Client: The target is the YcgL domain-containing protein Asuc_1390 from Actinobacillus succinogenes: MLCAIYKSKKKDGMYLYIEKRDDFSVLPDSLREAFGIPVFVMLFNLVGKKTLINTDNREVMEQIKQNGFYLQMPKKDDWLFTIEKSCDL

The starting antibody Fv, numbered sequentially along each chain, is: VH: QVQLQQSGPGLVKPSQTLSLTCAISGDSSITSRIAWNWIRQSPSRGLEWLGRIIYVYRWFNDYALSVKSRITINPDTSKNQFSLQLNSVTPEDTAVYYCARTHVGSPFGFGIWGQGTLVTVSS VL: DIQMTQSPSSLSASVGDRVTITCRASQTVDNRLAWYQQKPGKAPKLLIYAASNLESGVPSRFSGSGSGTDFTLTISSLQPEDFATYYCQQSYSGVTFGQGTKVEIK

This is the structural model for those sequences.
């Protein structure tokens, strides 16, 4: 499975993985609004020998199959700072 | 093993709010990262998808454009339920309403349906 | 908004017949198409997802084919329990259903 990876301009450390490049129709509308403008990062082969930093290739494939997308959250430490500021993202 | 059980009134007056509940039982949690949908069916309009909710890191929604200004779908995680509210109803909202879970292993279909609730909008 | 047009709107067939129902999308839906069977007073039942994948517990006489705009549901040997209305449904852009095809058994 090949996926396209995008980063969020709005929220540092948030990444979106979808199977078809530029096909954001798989996202719920309110998630698309929260993610903001997607910035293309790369194409990645989820069944190849290379692994993703800070994520599990198998989990990404399972969620893309289930929902059409996988959303990678910021590292836990960074996320805790965001919660304390009551950020709505 | 998963079952969806619907409840709510079958008669609603025009201009009021239609309110239905879907209870989830079996080996499925409302927070399972699978989408939860409302769909309705009438003789004049056929099957219509109304919207969905899904838990990712918080709740997200997606509503059909035709009802977006009037619809709300809410989770109740403590009861493992989700609800439909449709405001300002007219007789054209008369239909059988279904809740449904998106298919496990694919986003492109609805694998489990509630039993259906006929809601009549009439004076 | 993607319109889904089914053909025929109804048909009559005998037990053992091969039945074919078509669904046409107003624009490409890739393979994001499902087929449902509905009997009177019951909720729709998923038969086929992602255009051609048979749902668990659905008899193998049901099959789906097609991609893009033209899709087909086939019942290879019609059985008495297959009397129902059949619907296609796309999920490429929003969610829309066809108007249904009623299958009557002679």
């Amino acid at each position: 499975m090949l996926c396209a990876i995008y980063k969020s301009k709005k929220k540092d450390g948030m990444y979106l993985y979808i199977e078809k490049r530029d096909d954001f129709s798989v996202l719920p509308d309110s998630l698309r609004e929260a993610f903001g403008i997607p910035v293309f990062v790369m194409l990645f082969n989820l069944v190849g020998k290379k692994t993703l930093i800070n994520t599990d290739n198998r989990e990404v494939m399972e969620q893309i199959k289930q929902n059409g997308f996988y959303l990678q959250m910021p590292k836990k430490d960074d996320w805790l700072f965001t919660i304390e500021k009551s950020c709505d993202l | 093993q998963v079952q969806l059980q619907q409840s709510g009134p079958g008669l609603v007056k025009p201009s009021q709010t239609l309110s239905l509940t879907c209870a989830i039982s079996g080996d499925s949690s409302i927070t399972s990262r699978i989408a939860w949908n409302w769909i309705r069916q009438s003789p004049s309009r056929g099957l219509e998808w109304l919207g969905r909710i899904i838990y990712v890191y918080r709740w997200f929604n997606d509503y059909a454009l035709s009802v977006k200004s009037r619809i709300t779908i809410n989770p109740d995680t403590s009861k493992n339920q989700f609800s439909l509210q449709l405001n300002s109803v007219t007789p054209e909202d008369t239909a059988v309403y279904y809740c449904a879970r998106t298919h496990v292993g694919s986003p492109f279909g609805f694998g489990i349906w509630g039993q259906g609730t006929l809601v009549t909008v009439s004076s | 908004d993607i319109q889904m047009t089914q053909s025929p709107s109804s048909l009559s067939a005998s037990v053992g017949d091969r039945v074919t129902i078509t669904c046409r999308a107003s624009q490409t839906v890739d393979n994001r198409l499902a087929w449902y069977q509905q009997k009177p007073g019951k909720a729709p039942k998923l038969l086929i997802y992602a255009a051609s994948n048979l749902e668990s517990g659905v008899p193998s006489r049901f099959s789906g084919s097609g991609s893009g705009t033209d899709f087909t549901l086939t019942i290879s040997s019609l059985q008495p329990e297959d009397f129902a209305t059949y619907y296609c449904q796309q999920s490429y852009s929003g969610v829309t259903f066809g108007q249904g095809t009623k299958v009557e058994i002679k």

Consultant: All structures and binding effects here are predicted from modelled interfaces, not measured.

Client: Which better describes heavy R52M: a stronger binder than the starting design, or a weaker one?

Consultant: Neither; predicted binding is equivalent, so the start stays. In CDR-H2, Arg52 grazes target Val26, Leu27 and Pro28, whereas Met52 packs against Pro28. Heavy Asn61 loses its main-chain pairing with target Asp29 and Ser30 while heavy Asp62 gains hydrogen bonds there, so the changes may cancel.

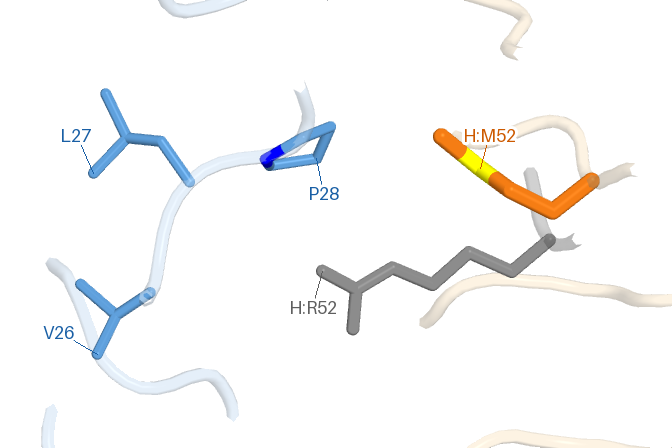
Heavy R52M near target Val26, Leu27 and Pro28, with the old side chain gray, the new orange and the target blue. Throughout, dashed lines are the polar contacts of just the one model drawn; the text counts only contacts that most of the models share.

Client: Suppose someone swaps in heavy R52I, V56Y, Y57L and S106Q. Is that an upgrade?

Consultant: No, a large predicted downgrade, with no reliable binding pose. Heavy Val56 normally rests against target Phe69 and Leu71, where tyrosine may be too bulky, but any of the four could contribute.

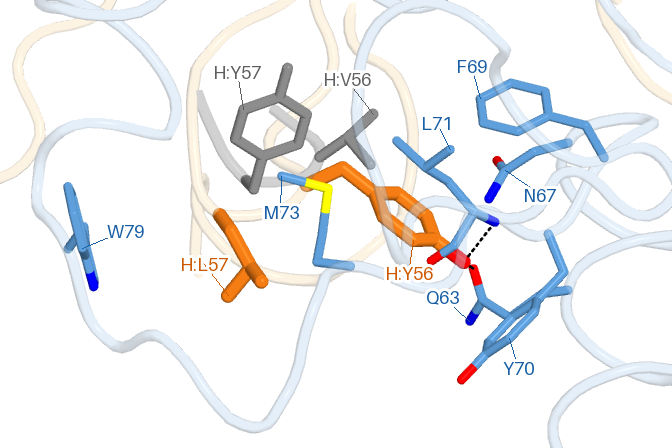
Heavy V56Y and Y57L near target Phe69, Leu71 and Met73.

Client: Do heavy R33K, I54L and T102N leave binding unchanged?

Consultant: No, predicted binding goes up, making this the best design so far. Where Ile54 only brushes target Pro28 and Asn67, Leu54 packs against both and Phe69. Lys33 in CDR-H1 keeps the backbone hydrogen bond to target Asn67, and Asn102 just reaches target Gln66. Leucine's different branching plausibly fits better, though its effect isn't isolated.

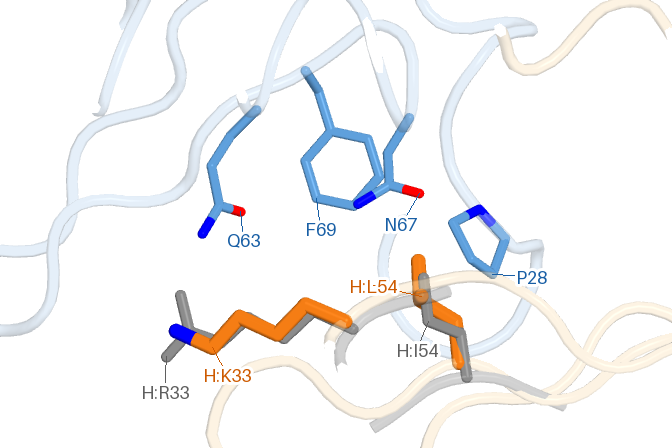
Heavy R33K and I54L near target Pro28, Asn67 and Phe69.

Client: Does the antibody bind better with heavy K33R, H103S and G109A?

Consultant: No, about the same in the predictions, so they are not kept. Arg33 adds packing against target Gln63, and Ala109, like glycine, makes no lasting contact. Heavy positions 33 and 103 keep their hydrogen bonds to target Asn67 and Gln66; these involve backbone, which may explain the tolerance.

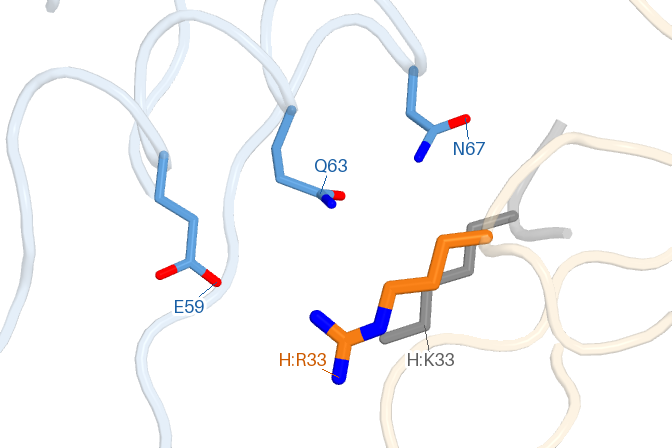
Heavy K33R near target Glu59, Gln63 and Asn67.

Client: Heavy L54I and V104T with light R32F: keep or toss?

Consultant: Toss; predicted binding worsens sharply and no dependable pose emerges. Heavy 54 reverts to the residue that packed less closely, and phenylalanine cannot replace light Arg32's salt bridge to target Asp23. Either could matter, as could the change at heavy 104.

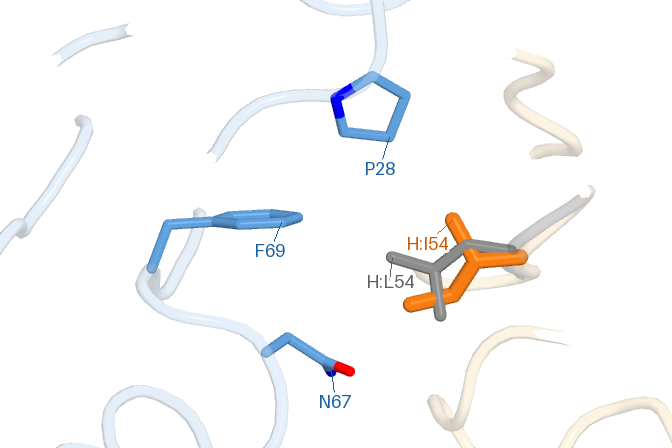
Heavy L54I laid onto the earlier pose, near target Pro28, Asn67 and Phe69.

Client: Is heavy G105I enhancing, neutral or detrimental for affinity?

Consultant: Detrimental, by prediction, so glycine stays. Gly105 in CDR-H3 makes a backbone hydrogen bond to target Gln66; isoleucine loses it and merely skims target Lys65. A branched side chain may hinder the loop's close approach.

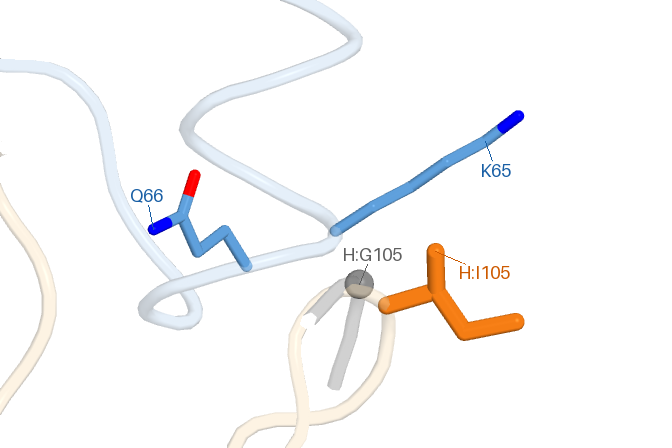
Heavy G105I near target Lys65 and Gln66.

Client: With heavy L54F, F60I and V104G, is the antibody stronger or weaker than the best design so far?

Consultant: Much weaker, the model predicts, and it docks differently. Heavy 54 moves from target Pro28, Asn67 and Phe69 to Ser30, Leu31 and Ala34. Heavy 60 leaves target Pro28, Ser30 and Leu31 for Leu71 and Met73, and Gly104 has no stable contact. Hydrophobicity alone seems insufficient; shape probably matters too.

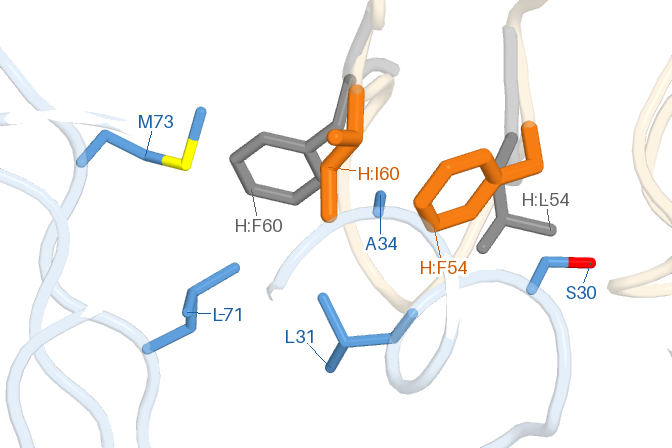
Heavy F60I and L54F, with the old binder laid onto the new pose, near target Ser30, Leu31, Ala34, Leu71 and Met73.

Client: Would heavy Y57V, F60Q and S106W with light Y92T be an upgrade?

Consultant: No, a steep predicted downgrade, without a trustworthy pose. Polar glutamine replaces heavy Phe60's ring against target Pro28 and Leu31, and valine shortens heavy 57 beside target Leu71 and Met73. Lost packing is plausible, but the four effects cannot be separated.

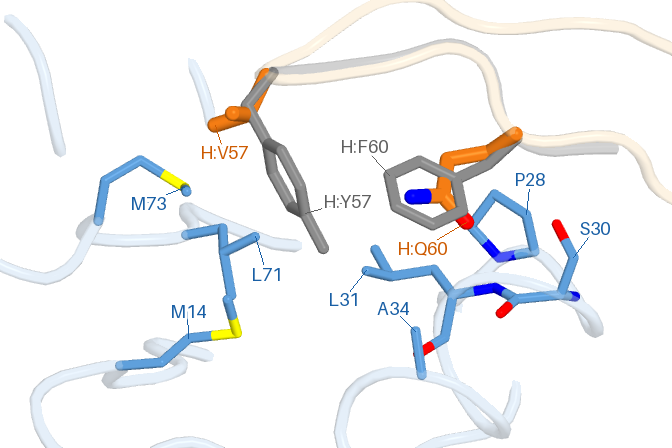
Heavy Y57V and F60Q laid onto the earlier pose, near target Pro28, Leu31, Leu71 and Met73.

Client: Is binding unchanged by heavy I34N and Y57R with light D30R?

Consultant: No, predicted binding drops a long way, and the pose is unresolved. Light Asp30 pairs with target Lys20, so arginine could turn attraction into repulsion. Heavy Ile34, against target Gln66, and heavy Tyr57, on a nonpolar patch, also give way to more polar residues.

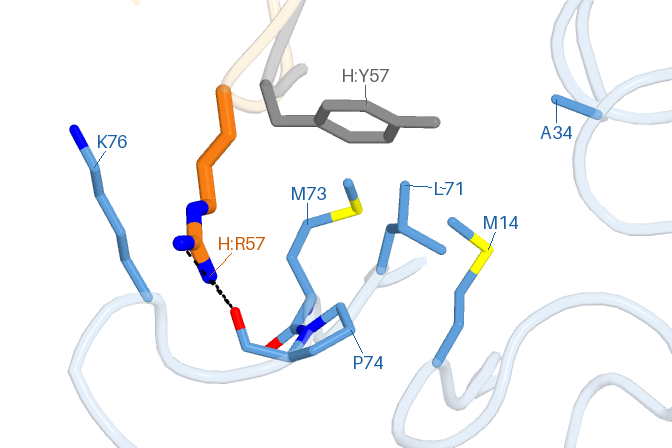
Heavy Y57R near target Met14, Leu71 and Met73.

Client: Does it bind better with heavy K33G?

Consultant: No, it is predicted to bind worse. The backbone bond to target Asn67 survives, but heavy Leu54 loses its packing on that residue and heavy Phe60 loses target Pro28. Glycine's flexibility may unsettle the neighbouring loop.

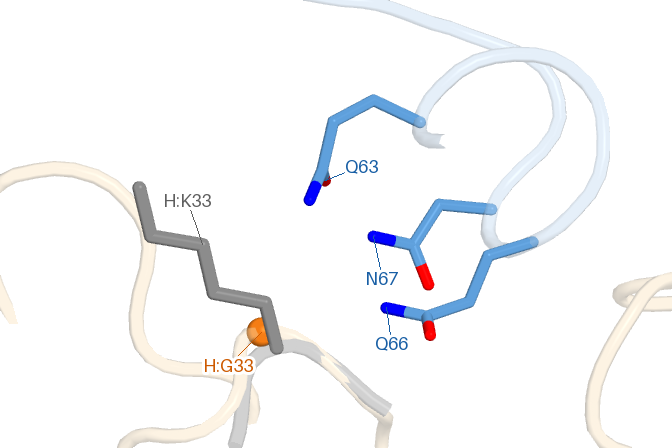
Heavy K33G near target Gln63, Gln66 and Asn67.

Client: Keep or toss heavy F60W, H103N and V104E with light R32Y?

Consultant: Toss; expected binding is far worse, with no credible pose. Tryptophan may overfill heavy Phe60's site, and light Tyr32 cannot form the salt bridge to target Asp23. The two CDR-H3 mutations beside target Gln66 may contribute too.

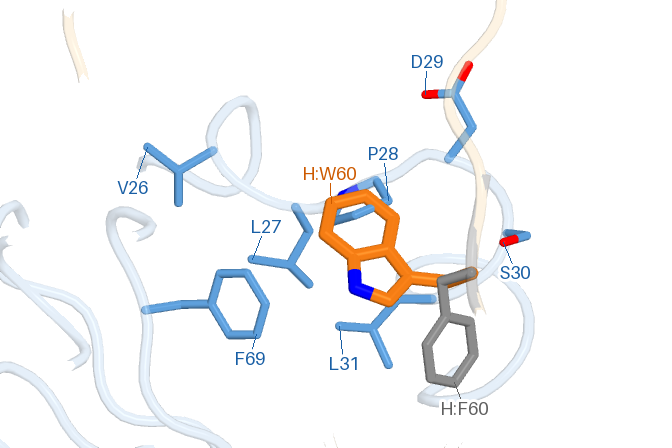
Heavy F60W laid onto the earlier pose, near target Pro28, Ser30 and Leu31.

Client: How would you classify heavy K33D, V56N and P107S with light R32S?

Consultant: Strongly detrimental in the predictions, which settle on no pose. Polar residues replace heavy Val56, against target Phe69 and Leu71, and heavy Pro107, against target Gln66 and Asn67. Heavy 33 reverses charge and light 32 loses its charge, so no single cause stands out.

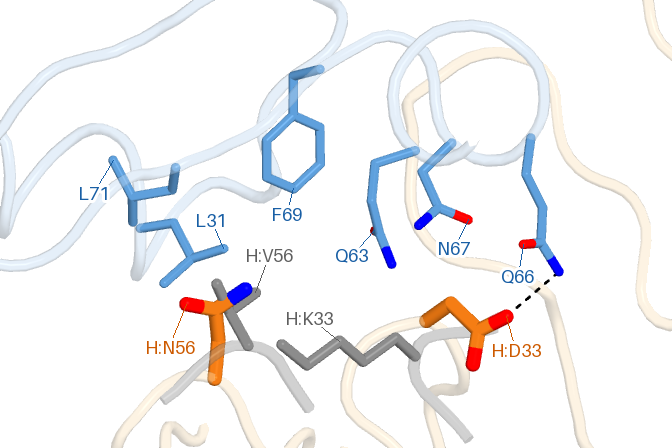
Heavy V56N and K33D near target Gln66, Asn67, Phe69 and Leu71.

Client: Does heavy F60E make a stronger binder or a weaker one?

Consultant: A far weaker one, by prediction, and no convincing pose remains. This single mutation replaces a ring packed against target Pro28, Ser30 and Leu31 with a charge that is costly to bury. It suggests Phe60 is an anchor, consistent with the other designs that replace it.

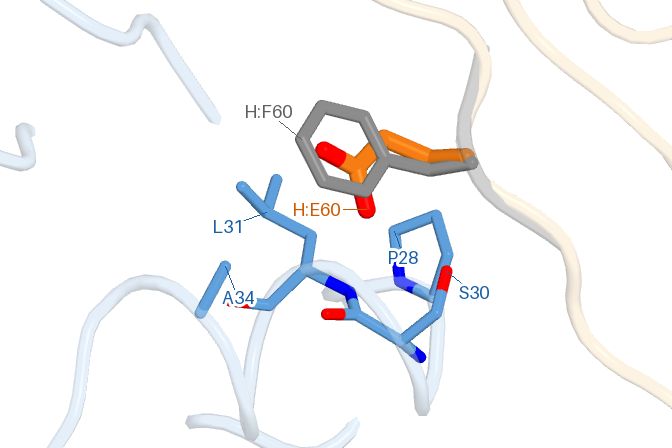
Heavy F60E laid onto the earlier pose, near target Pro28, Ser30 and Leu31.

Client: Suppose heavy R58L goes in. Is that an upgrade?

Consultant: Yes, a predicted upgrade, and it becomes the best design so far. Arg58 in CDR-H2 only grazes target Ala34, and leucine has no consistent contact. Heavy Phe60 gains target Leu71, while heavy Val56 loses Phe69 and heavy Tyr57 loses Met14. These contacts don't clearly explain the gain.

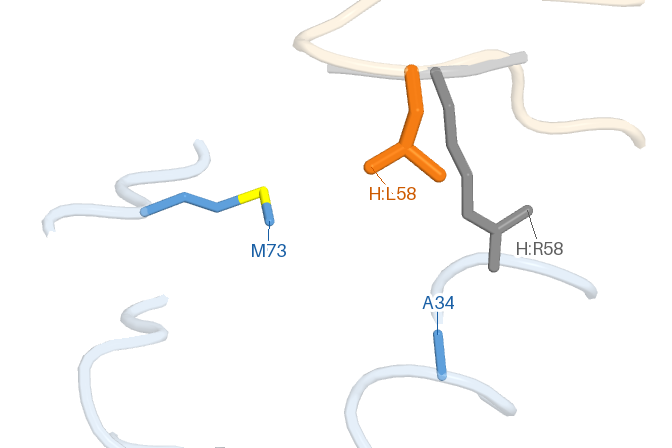
Heavy R58L near target Ala34 and Met73.

Client: Do heavy Y57G, V104S and G109A leave binding unchanged?

Consultant: Yes, essentially unchanged as modelled, so they are not carried forward. Gly57 gives up packing on target Leu71 and Met73, while Ser104 and Ala109 add little contact. Heavy Val56 regains target Phe69, and backbone bonding to target Gln66 shifts from heavy His103 and Gly105 to heavy Lys33. The tyrosine appears dispensable here.

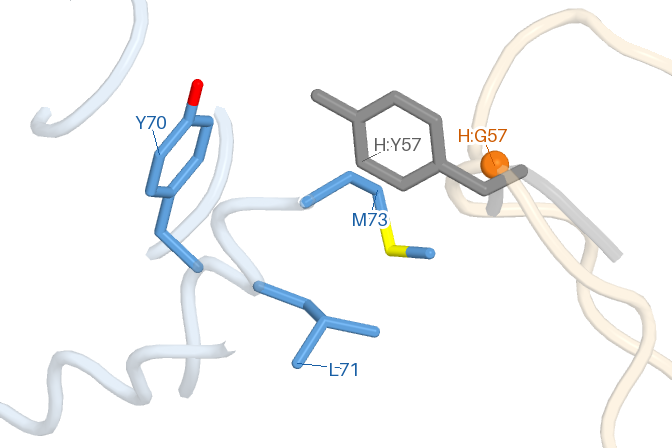
Heavy Y57G near target Tyr70, Leu71 and Met73.

Client: Is binding better with heavy L54V and V56I plus light Y92W?

Consultant: No, predicted binding is worse. Shorter Val54 loses leucine's packing on target Asn67 and Phe69, although Ile56 reaches Phe69 as well as Leu71. Light Trp92 retains the backbone bond to target Ser25. The loss at heavy 54 is a plausible but unproven cause.

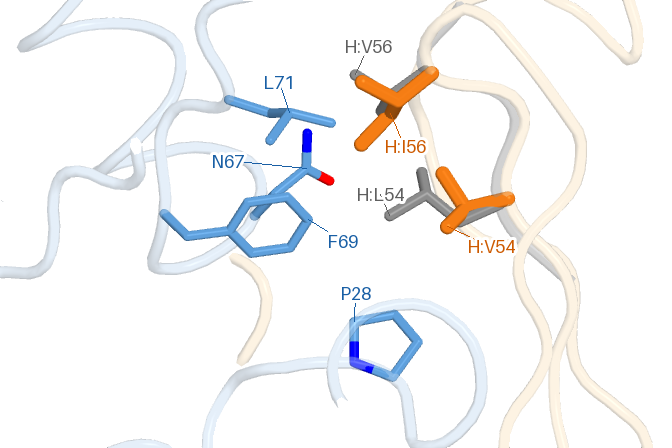
Heavy V56I and L54V near target Pro28, Asn67, Phe69 and Leu71.

Client: Heavy G105T: keep or toss?

Consultant: Toss; predicted binding worsens. Threonine loses glycine's backbone bond to target Gln66 and only brushes Lys65 and Gln66, though heavy Val104 picks up a bond to Gln66. Like isoleucine, it branches near the backbone, which this loop seems to accommodate poorly.

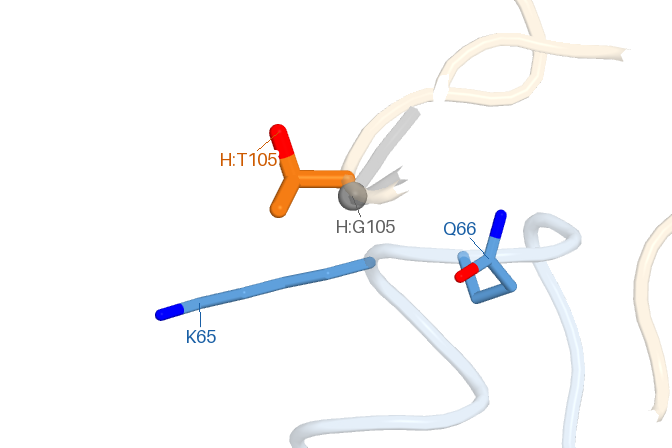
Heavy G105T near target Lys65 and Gln66.

Client: Are heavy I34V, R52M, Y57G and V104S enhancing, neutral or detrimental?

Consultant: Enhancing, by prediction, so all four are kept. Val34 still packs against target Gln66, and Ser104 stays marginal. Met52 turns a glancing contact into packing on target Pro28. Gly57 gives up its contacts as heavy Val56 regains target Phe69. Three of these appear in earlier neutral designs, but the background differs, so Val34 cannot take sole credit.

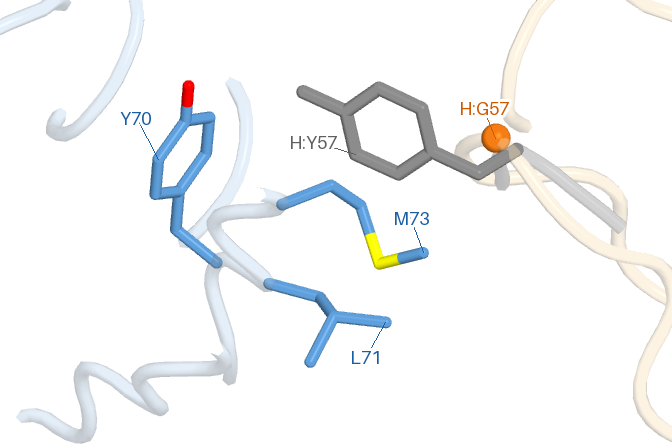
Heavy Y57G near target Tyr70, Leu71 and Met73.

Client: Which design is best overall?

Consultant: This last one, predicted to bind far better than the start, with a confidently modelled interface. It carries heavy R33K, I34V, R52M, I54L, Y57G, R58L, T102N and V104S: VH: QVQLQQSGPGLVKPSQTLSLTCAISGDSSITSKVAWNWIRQSPSRGLEWLGMILYVGLWFNDYALSVKSRITINPDTSKNQFSLQLNSVTPEDTAVYYCARNHSGSPFGFGIWGQGTLVTVSS VL: DIQMTQSPSSLSASVGDRVTITCRASQTVDNRLAWYQQKPGKAPKLLIYAASNLESGVPSRFSGSGSGTDFTLTISSLQPEDFATYYCQQSYSGVTFGQGTKVEIK

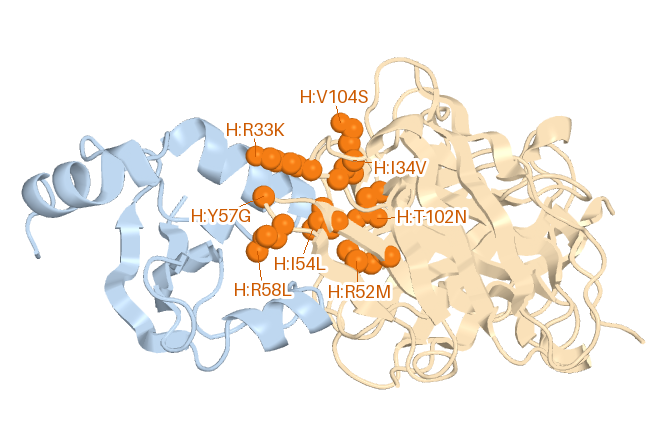
The final complex, with the target pale blue, the binder pale orange and side chains that differ from the start as orange spheres.

Client: What does this target want from a binder?

Consultant: The predictions favor well-fitted hydrophobic side chains in CDR-H2: Met52 on target Pro28, Leu54 and Val56 on Phe69, Leu58 on Met73, and especially Phe60 across Pro28, Ser30, Leu31 and Leu71. Heavy 57 can do without a side chain.

Around that core, they favor backbone hydrogen bonds from heavy Lys33, Asn61, His103 and Gly105 to target Asn67, Asp29, Ser30 and Gln66. The final model also pairs heavy Lys68 with target Asp29, light Asp30 with target Lys20, and light Arg32 with target Asp23, though none of these salt bridges is tested alone.

The clearest things to avoid are an acid at heavy 60, branched residues at heavy 105 and glycine at heavy 33. Replacing heavy Leu54 or either charged light-chain residue also looks unfavorable, but that evidence comes only from combined mutations.